Q: How can a nanobody grip a site where exposed strand edges and small nonpolar patches lie among positively charged side chains?

The target is the bacterial large ribosomal subunit protein uL22: MGAQGSGLRASLRRVHLSPQKARLVLNMVRGRQIEDAQQILQHSTKKGARLVLKLLNSAIANARERNVRGSGEIDIDRLWVTGAWADMGRPLKRYMPRAQGRASPIRKRFSHLTLVLSEK

The starting nanobody, numbered sequentially along its chain, is: EVQLVESGGGLVQPGGSLRLSCAASGFTSDDYVMAWFRQAPGKEREFVAESSWDGPIEYGASVVGRFTMSRDDSKNTVYLQMNSLRAEDTAVYYCAAEDLITVDGEDEYWGQGTLVTVSS

A: It has to match backbone, shape and charge together. In the starting model, CDR3 runs along the target's strand from R9 to R13, while acidic binder residues pair with target arginines and a lysine. All structures and binding effects here are computed, not measured, and may be mistaken.

Q: What does T to S at position 102, in CDR3, do?

A: The predicted effect is negative. The binder's T102 shares a backbone hydrogen bond with the target's S11, and the mutant has no reliable placement. Serine has the same backbone groups, so that contact doesn't explain the result. The starting sequence remains the working design.

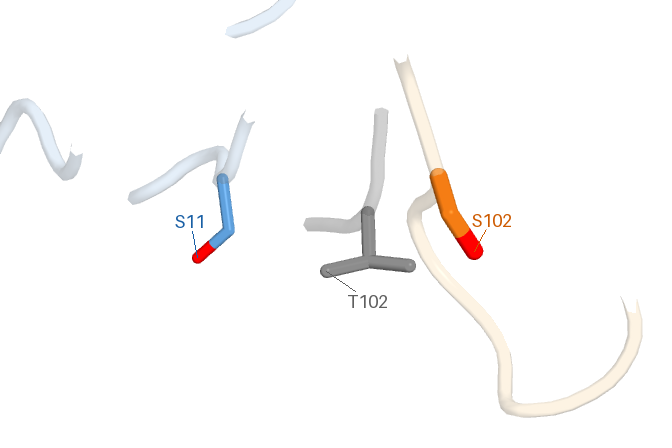
T to S at position 102 near target S11, with the old side chain gray, the new one orange and target residues blue. Here and below, any dashes link polar atoms that lie close in one sampled model; the text follows the consensus of the predictions, so the two can differ.

Q: What about P to A at position 56, E to D at position 98 and T to V at position 102?

A: Together they have a negative predicted effect, leaving the docking uncertain. The binder's P56 has no lasting contact, but E98 forms salt bridges with target R13 and R14 and rests against L92. Aspartate may be too short for this, though valine also removes the hydroxyl at 102.

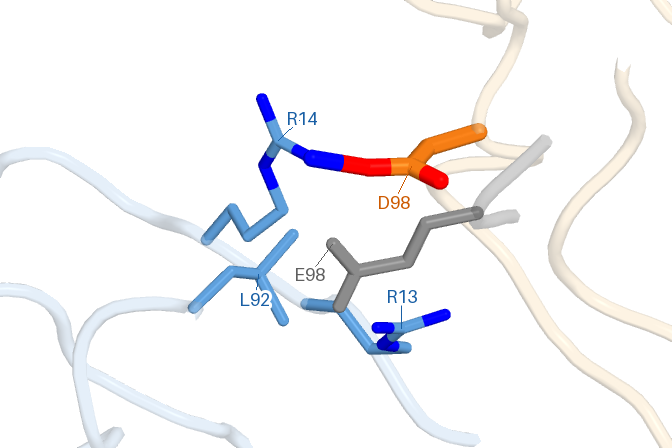
E to D at position 98, with target R13, R14 and L92.

Q: And Y to F at position 59, in CDR2?

A: The predicted effect is neutral, so the working design stays. Neither ring holds a contact with the target, although the binder shifts and its W110 meets target R94.

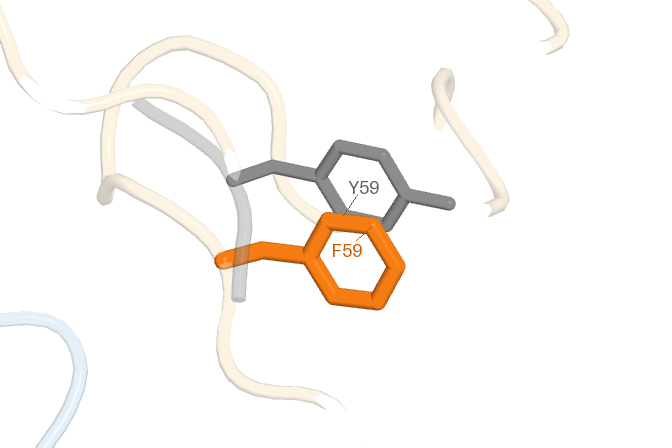
Y to F at position 59, with no target residue close enough to draw.

Q: How do G to H at position 55, E to G at position 58 and V to I at position 103 fare?

A: Their predicted effect is positive, and this becomes the working design. The binder repositions, and its new H55 hydrogen-bonds to target H16. Its I103 keeps valine's neighbors, target L8, A10, A59 and N62, perhaps filling that patch better. Glycine gives up salt bridges to target R94 and R107. No single mutation can take the credit.

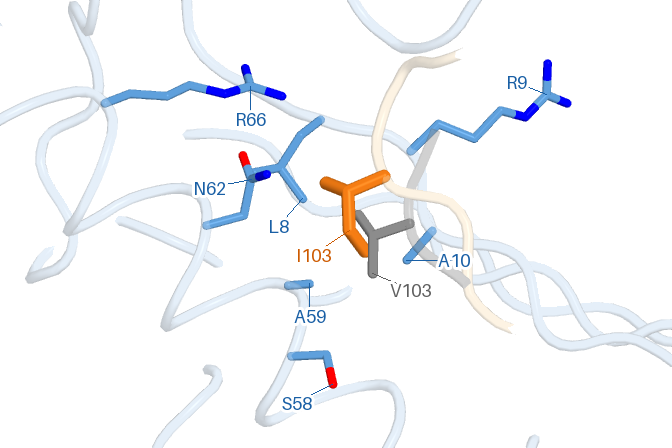
V to I at position 103, with target L8, A10, A59 and N62 among its neighbors.

Q: What happens with I to S at position 101?

A: The predicted effect is strongly negative. The binder's I101 lies against target L12 and K54, whereas the mutant finds no dependable fit. A small polar side chain probably cannot replace that nonpolar surface.

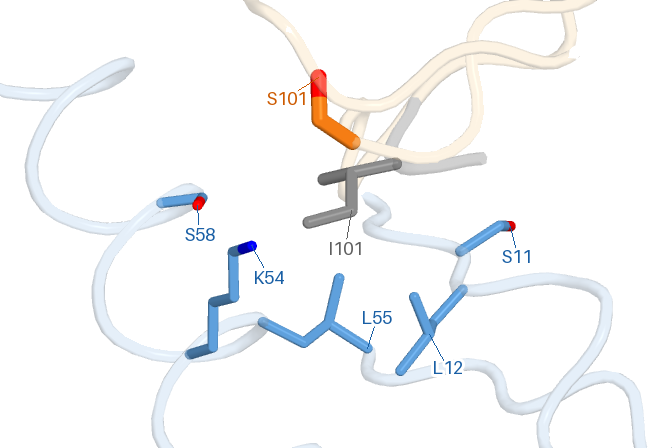
I to S at position 101, overlaid on the earlier pose, near target L12, K54 and L55.

Q: And next door, L to F at position 100?

A: This has a large negative predicted effect. The binder's L100 makes a backbone hydrogen bond to target R13 and nestles against R13 and R14. With phenylalanine the complex becomes uncertain, and the contacts don't reveal why.

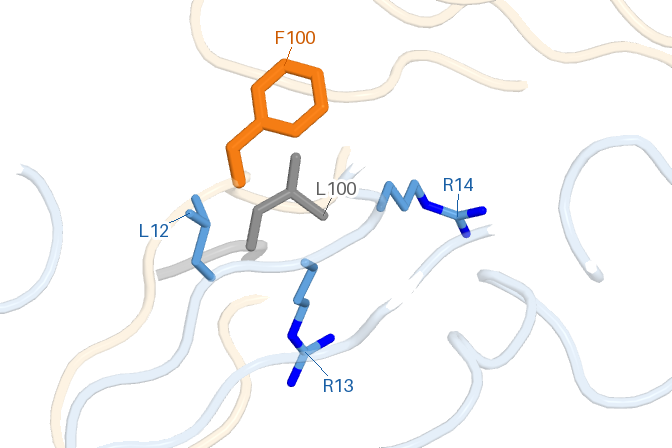
L to F at position 100, beside target L12, R13 and R14.

Q: What of Y to F at position 59 with D to S at position 107?

A: The pair is predicted to have a positive effect and is carried forward. In the current pose, either residue at binder position 59 bonds to target Y95 through the backbone and touches P97. At 107, a salt bridge to target R13 becomes a hydrogen bond. These modest changes don't obviously account for the gain.

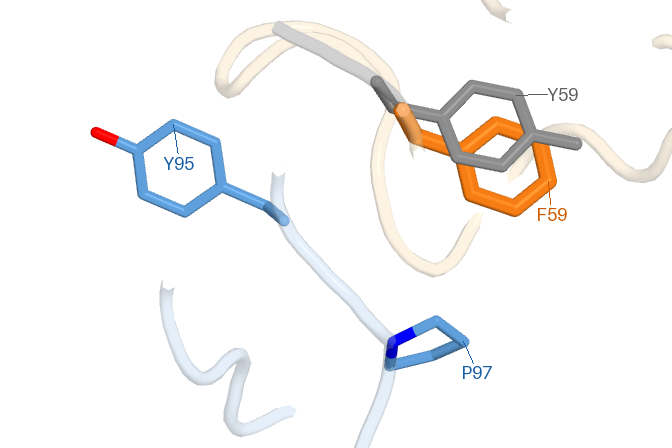
Y to F at position 59, with target Y95 and P97.

Q: How about E to I at position 50 and D to H at position 104?

A: The effect is predicted to be sharply negative, with no trustworthy pose. The binder's E50 pairs with target R14 and R94, while D104 pairs with R66 and hydrogen-bonds to the backbone of R9. Both negative charges disappear together, and either loss could matter.

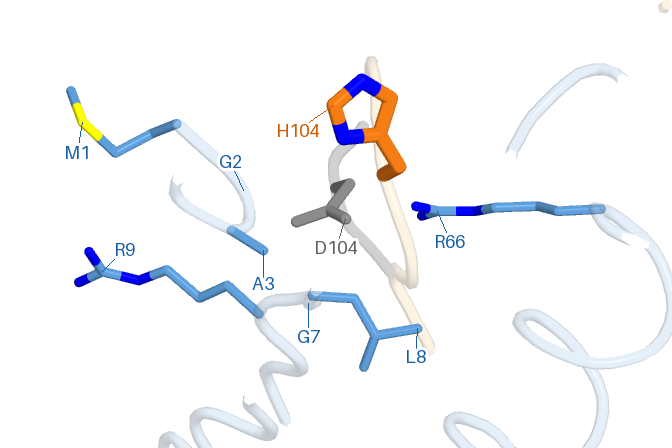
D to H at position 104, overlaid on the earlier pose, near target L8, R9 and R66.

Q: What if E to I at position 50 comes with I to Y at position 57?

A: Here the predicted effect is negative. The binder's I50 only grazes target R14, and neither residue at 57 engages the target. The pose shifts: binder F47 leaves target R94 for Y95 and P97, and binder F59 loses its backbone bond. The missing salt bridges are a plausible cause.

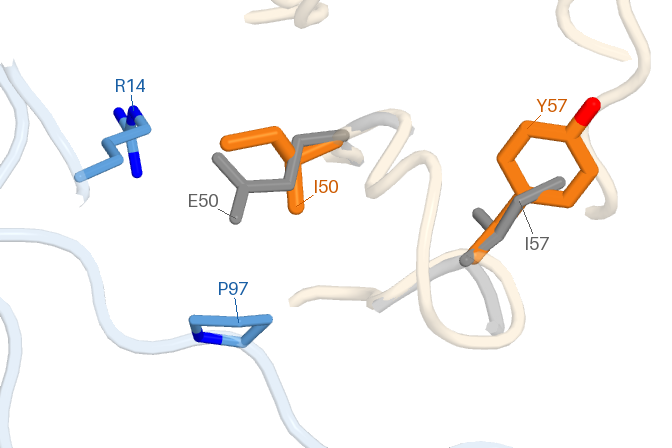
E to I at position 50 and I to Y at position 57, with the old binder overlaid on the new pose, near target R14 and P97.

Q: What comes of S to V at position 52, D to A at position 99 and L to Y at position 100?

A: A positive predicted effect makes this the working design. The binder's V52 reaches target R14 and F110, where serine had no stable contact. Its A99 gains a backbone hydrogen bond to target R13, and Y100 keeps leucine's backbone bond while lying against R14. Binder F47 also meets target L92, though binder S107 loses its hydrogen bond. An aromatic ring can evidently fit at 100 in this setting, but its own contribution is unknown.

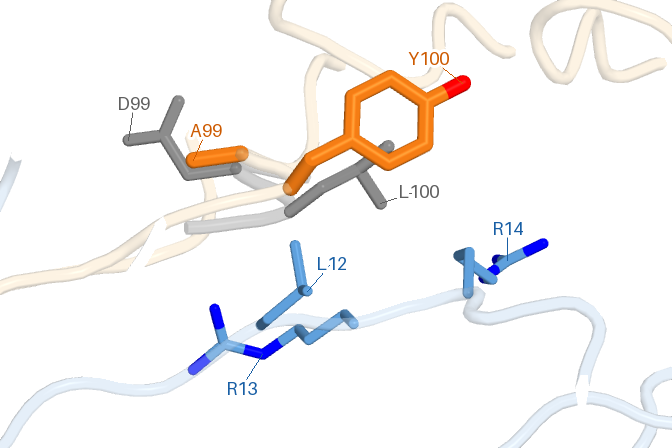
L to Y at position 100 and D to A at position 99, along target L12, R13 and R14.

Q: And A to P at position 99 with I to V at position 103?

A: The predicted effect is heavily negative. Proline, which has no backbone NH, loses alanine's hydrogen bond to target R13, and binder T102 loses its bond to R13 too. Binder I103 touches target L8, A10, S58, A59 and N62, but valine retains only N62. Both backbone bonding and packing seem to suffer.

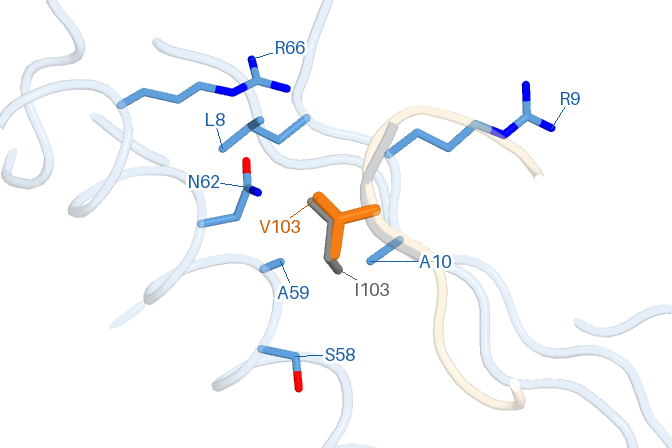
I to V at position 103, with target L8, A10, S58, A59 and N62 nearby.

Q: How do Y to T at position 100 and S to P at position 107 compare?

A: They bring a large negative predicted effect. Threonine keeps the backbone bond to target R13 but no longer covers R14, and proline loses serine's faint contact with R13. Binder T102 also lets go of R13. New contacts from binder D31 to target K54 and binder I101 to target S58 apparently don't compensate.

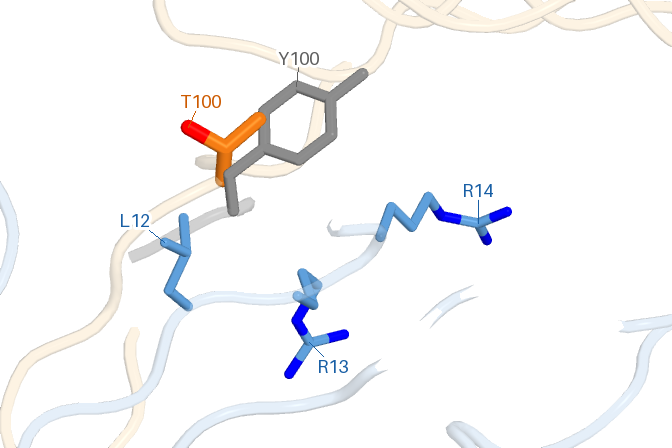
Y to T at position 100, beside target L12, R13 and R14.

Q: What does S to I at position 29, in CDR1, do?

A: Its predicted effect is positive, and it joins the working design. Neither side chain maintains contact with the target, but binder W53 gains a hydrogen bond to the backbone of target R14. The benefit may be indirect, through the arrangement of the loops.

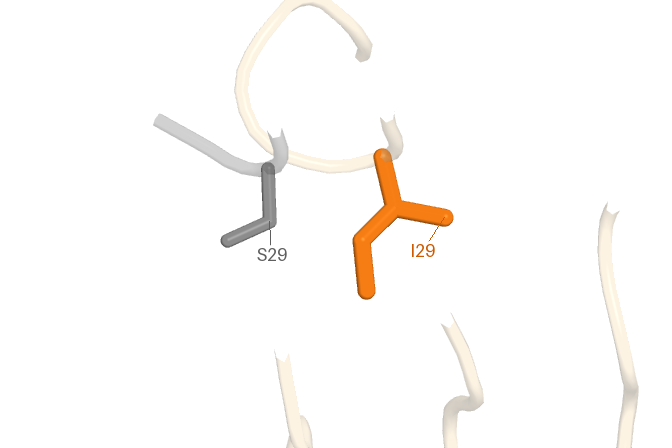
S to I at position 29, with no target residue within drawing range.

Q: What about T to S at position 102 in this background?

A: This time the predicted effect is neutral, and threonine stays. Both residues bond to the backbone of target S11 and hydrogen-bond to R13, while binder S107 regains its bond to R13. Whether threonine's methyl group matters seems to depend on the surrounding design.

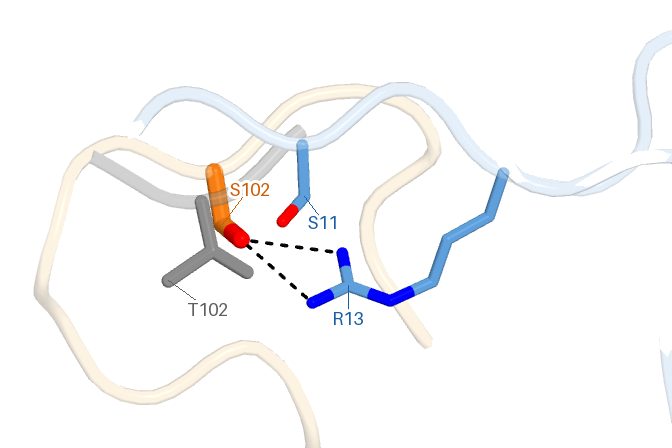
T to S at position 102, with target S11 and R13.

Q: And E to M at position 50?

A: Strongly negative is the predicted effect. Methionine trades the salt bridges with target R14 and R94 for nonpolar contact with L92 and I106, and binder W53 loses its hydrogen bond. As a lone mutation, it suggests that these arginines need a negatively charged partner.

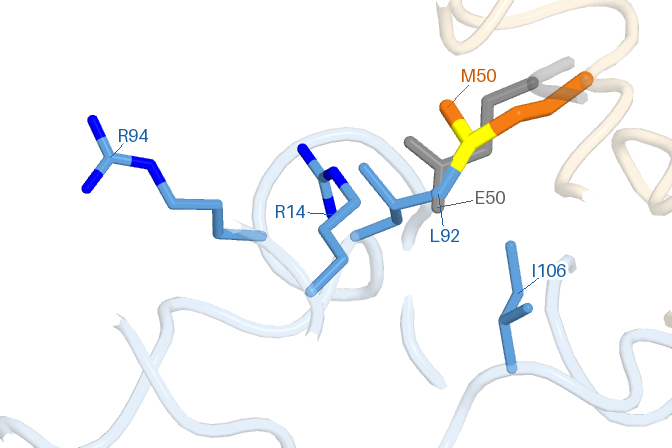
E to M at position 50, among target R14, L92, R94 and I106.

Q: What follows from T to S at position 28, W to K at position 53 and T to S at position 102?

A: The predicted effect is about nil, so none is kept. Binder position 28 stays out of contact. Lysine drops tryptophan's bond to the backbone of target R14, serine preserves the bonds at 102, and binder S107 again bonds to target R13. The tryptophan's bond looks dispensable here.

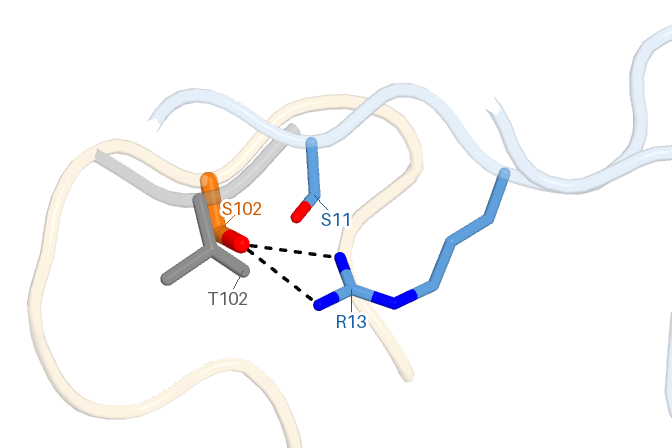
T to S at position 102, beside target S11 and R13.

Q: How about E to Q at position 50 with I to L at position 103?

A: The predicted effect is markedly negative, and the binder has no convincing placement. Glutamine resembles glutamate but lacks the charge that pairs with target R14 and R94. Leucine branches differently from isoleucine and may fit poorly between target A10, A59 and N62. Their shares can't be separated.

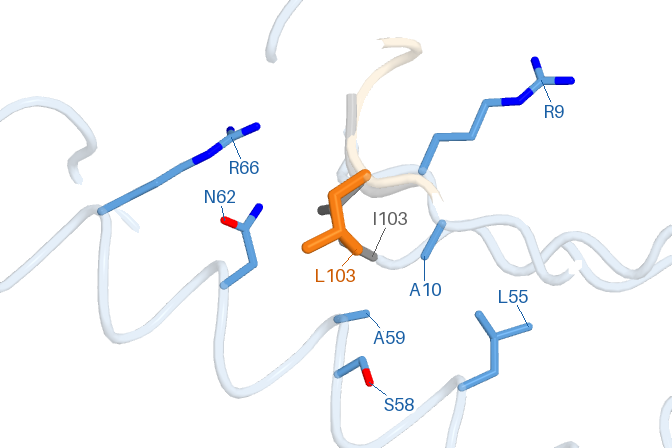
I to L at position 103, near target A10, S58, A59 and N62.

Q: And W to K at position 53, I to T at position 57 and T to S at position 102?

A: That combination is predicted to have a negative effect. Again the bond from 53 goes, those at 102 remain and binder S107 bonds to target R13. Threonine at 57 brushes target Y95 and I106 but loses isoleucine's light touch on M96, and binder V52 slips off target R14. Comparison with the earlier lysine mutant points toward 57, though position 28 also differs.

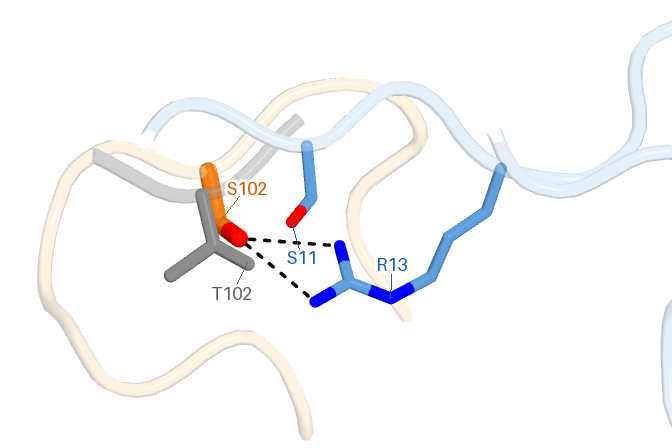
T to S at position 102, shown with target S11 and R13.

Q: Which design comes out best?

A: The working design that gained isoleucine at position 29. It also carries V52, H55, G58, F59, A99, Y100, I103 and S107, and is predicted to be far better than the start, with a confidently modelled interface.

Its sequence is: EVQLVESGGGLVQPGGSLRLSCAASGFTIDDYVMAWFRQAPGKEREFVAESVWDHPIGFGASVVGRFTMSRDDSKNTVYLQMNSLRAEDTAVYYCAAEAYITIDGESEYWGQGTLVTVSS

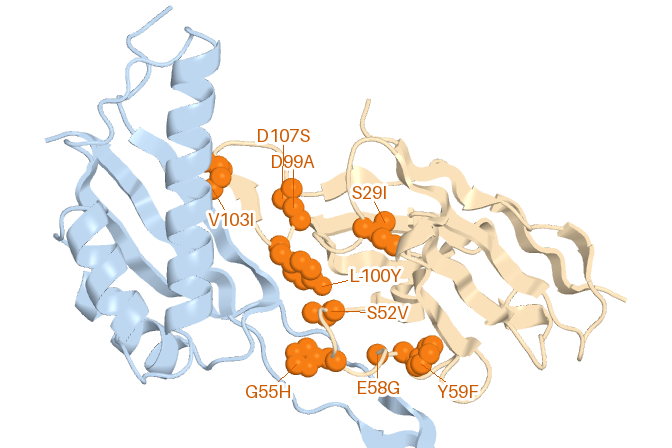
The final complex, with the target pale blue, the binder pale orange and side chains that differ from the start as orange spheres.

Q: So what does this target want from a binder?

A: The predictions favor a CDR3 whose backbone, from 99 to 104, bonds along the target's strand between R9 and R13. They favor isoleucine at 101 against target L12, K54 and L55, and, less certainly, isoleucine at 103 between strand and helix and tyrosine at 100 over target R14.

The clearest preference for charge is glutamate at 50, between target R14 and R94. Binder E98 and D104 also keep salt bridges, though neither is changed alone, while the acids at 58, 99 and 107 appear expendable. Around this core, binder V52 and H55 meet target F110, F59 adjoins target Y95 and P97, and I29 seems to help indirectly.

The predictions argue against neutralizing position 50, making 101 small and polar, or placing phenylalanine at 100 by itself. They also caution against prolines in CDR3 and shrinking 100 or 103, although those mutations appear only in combinations.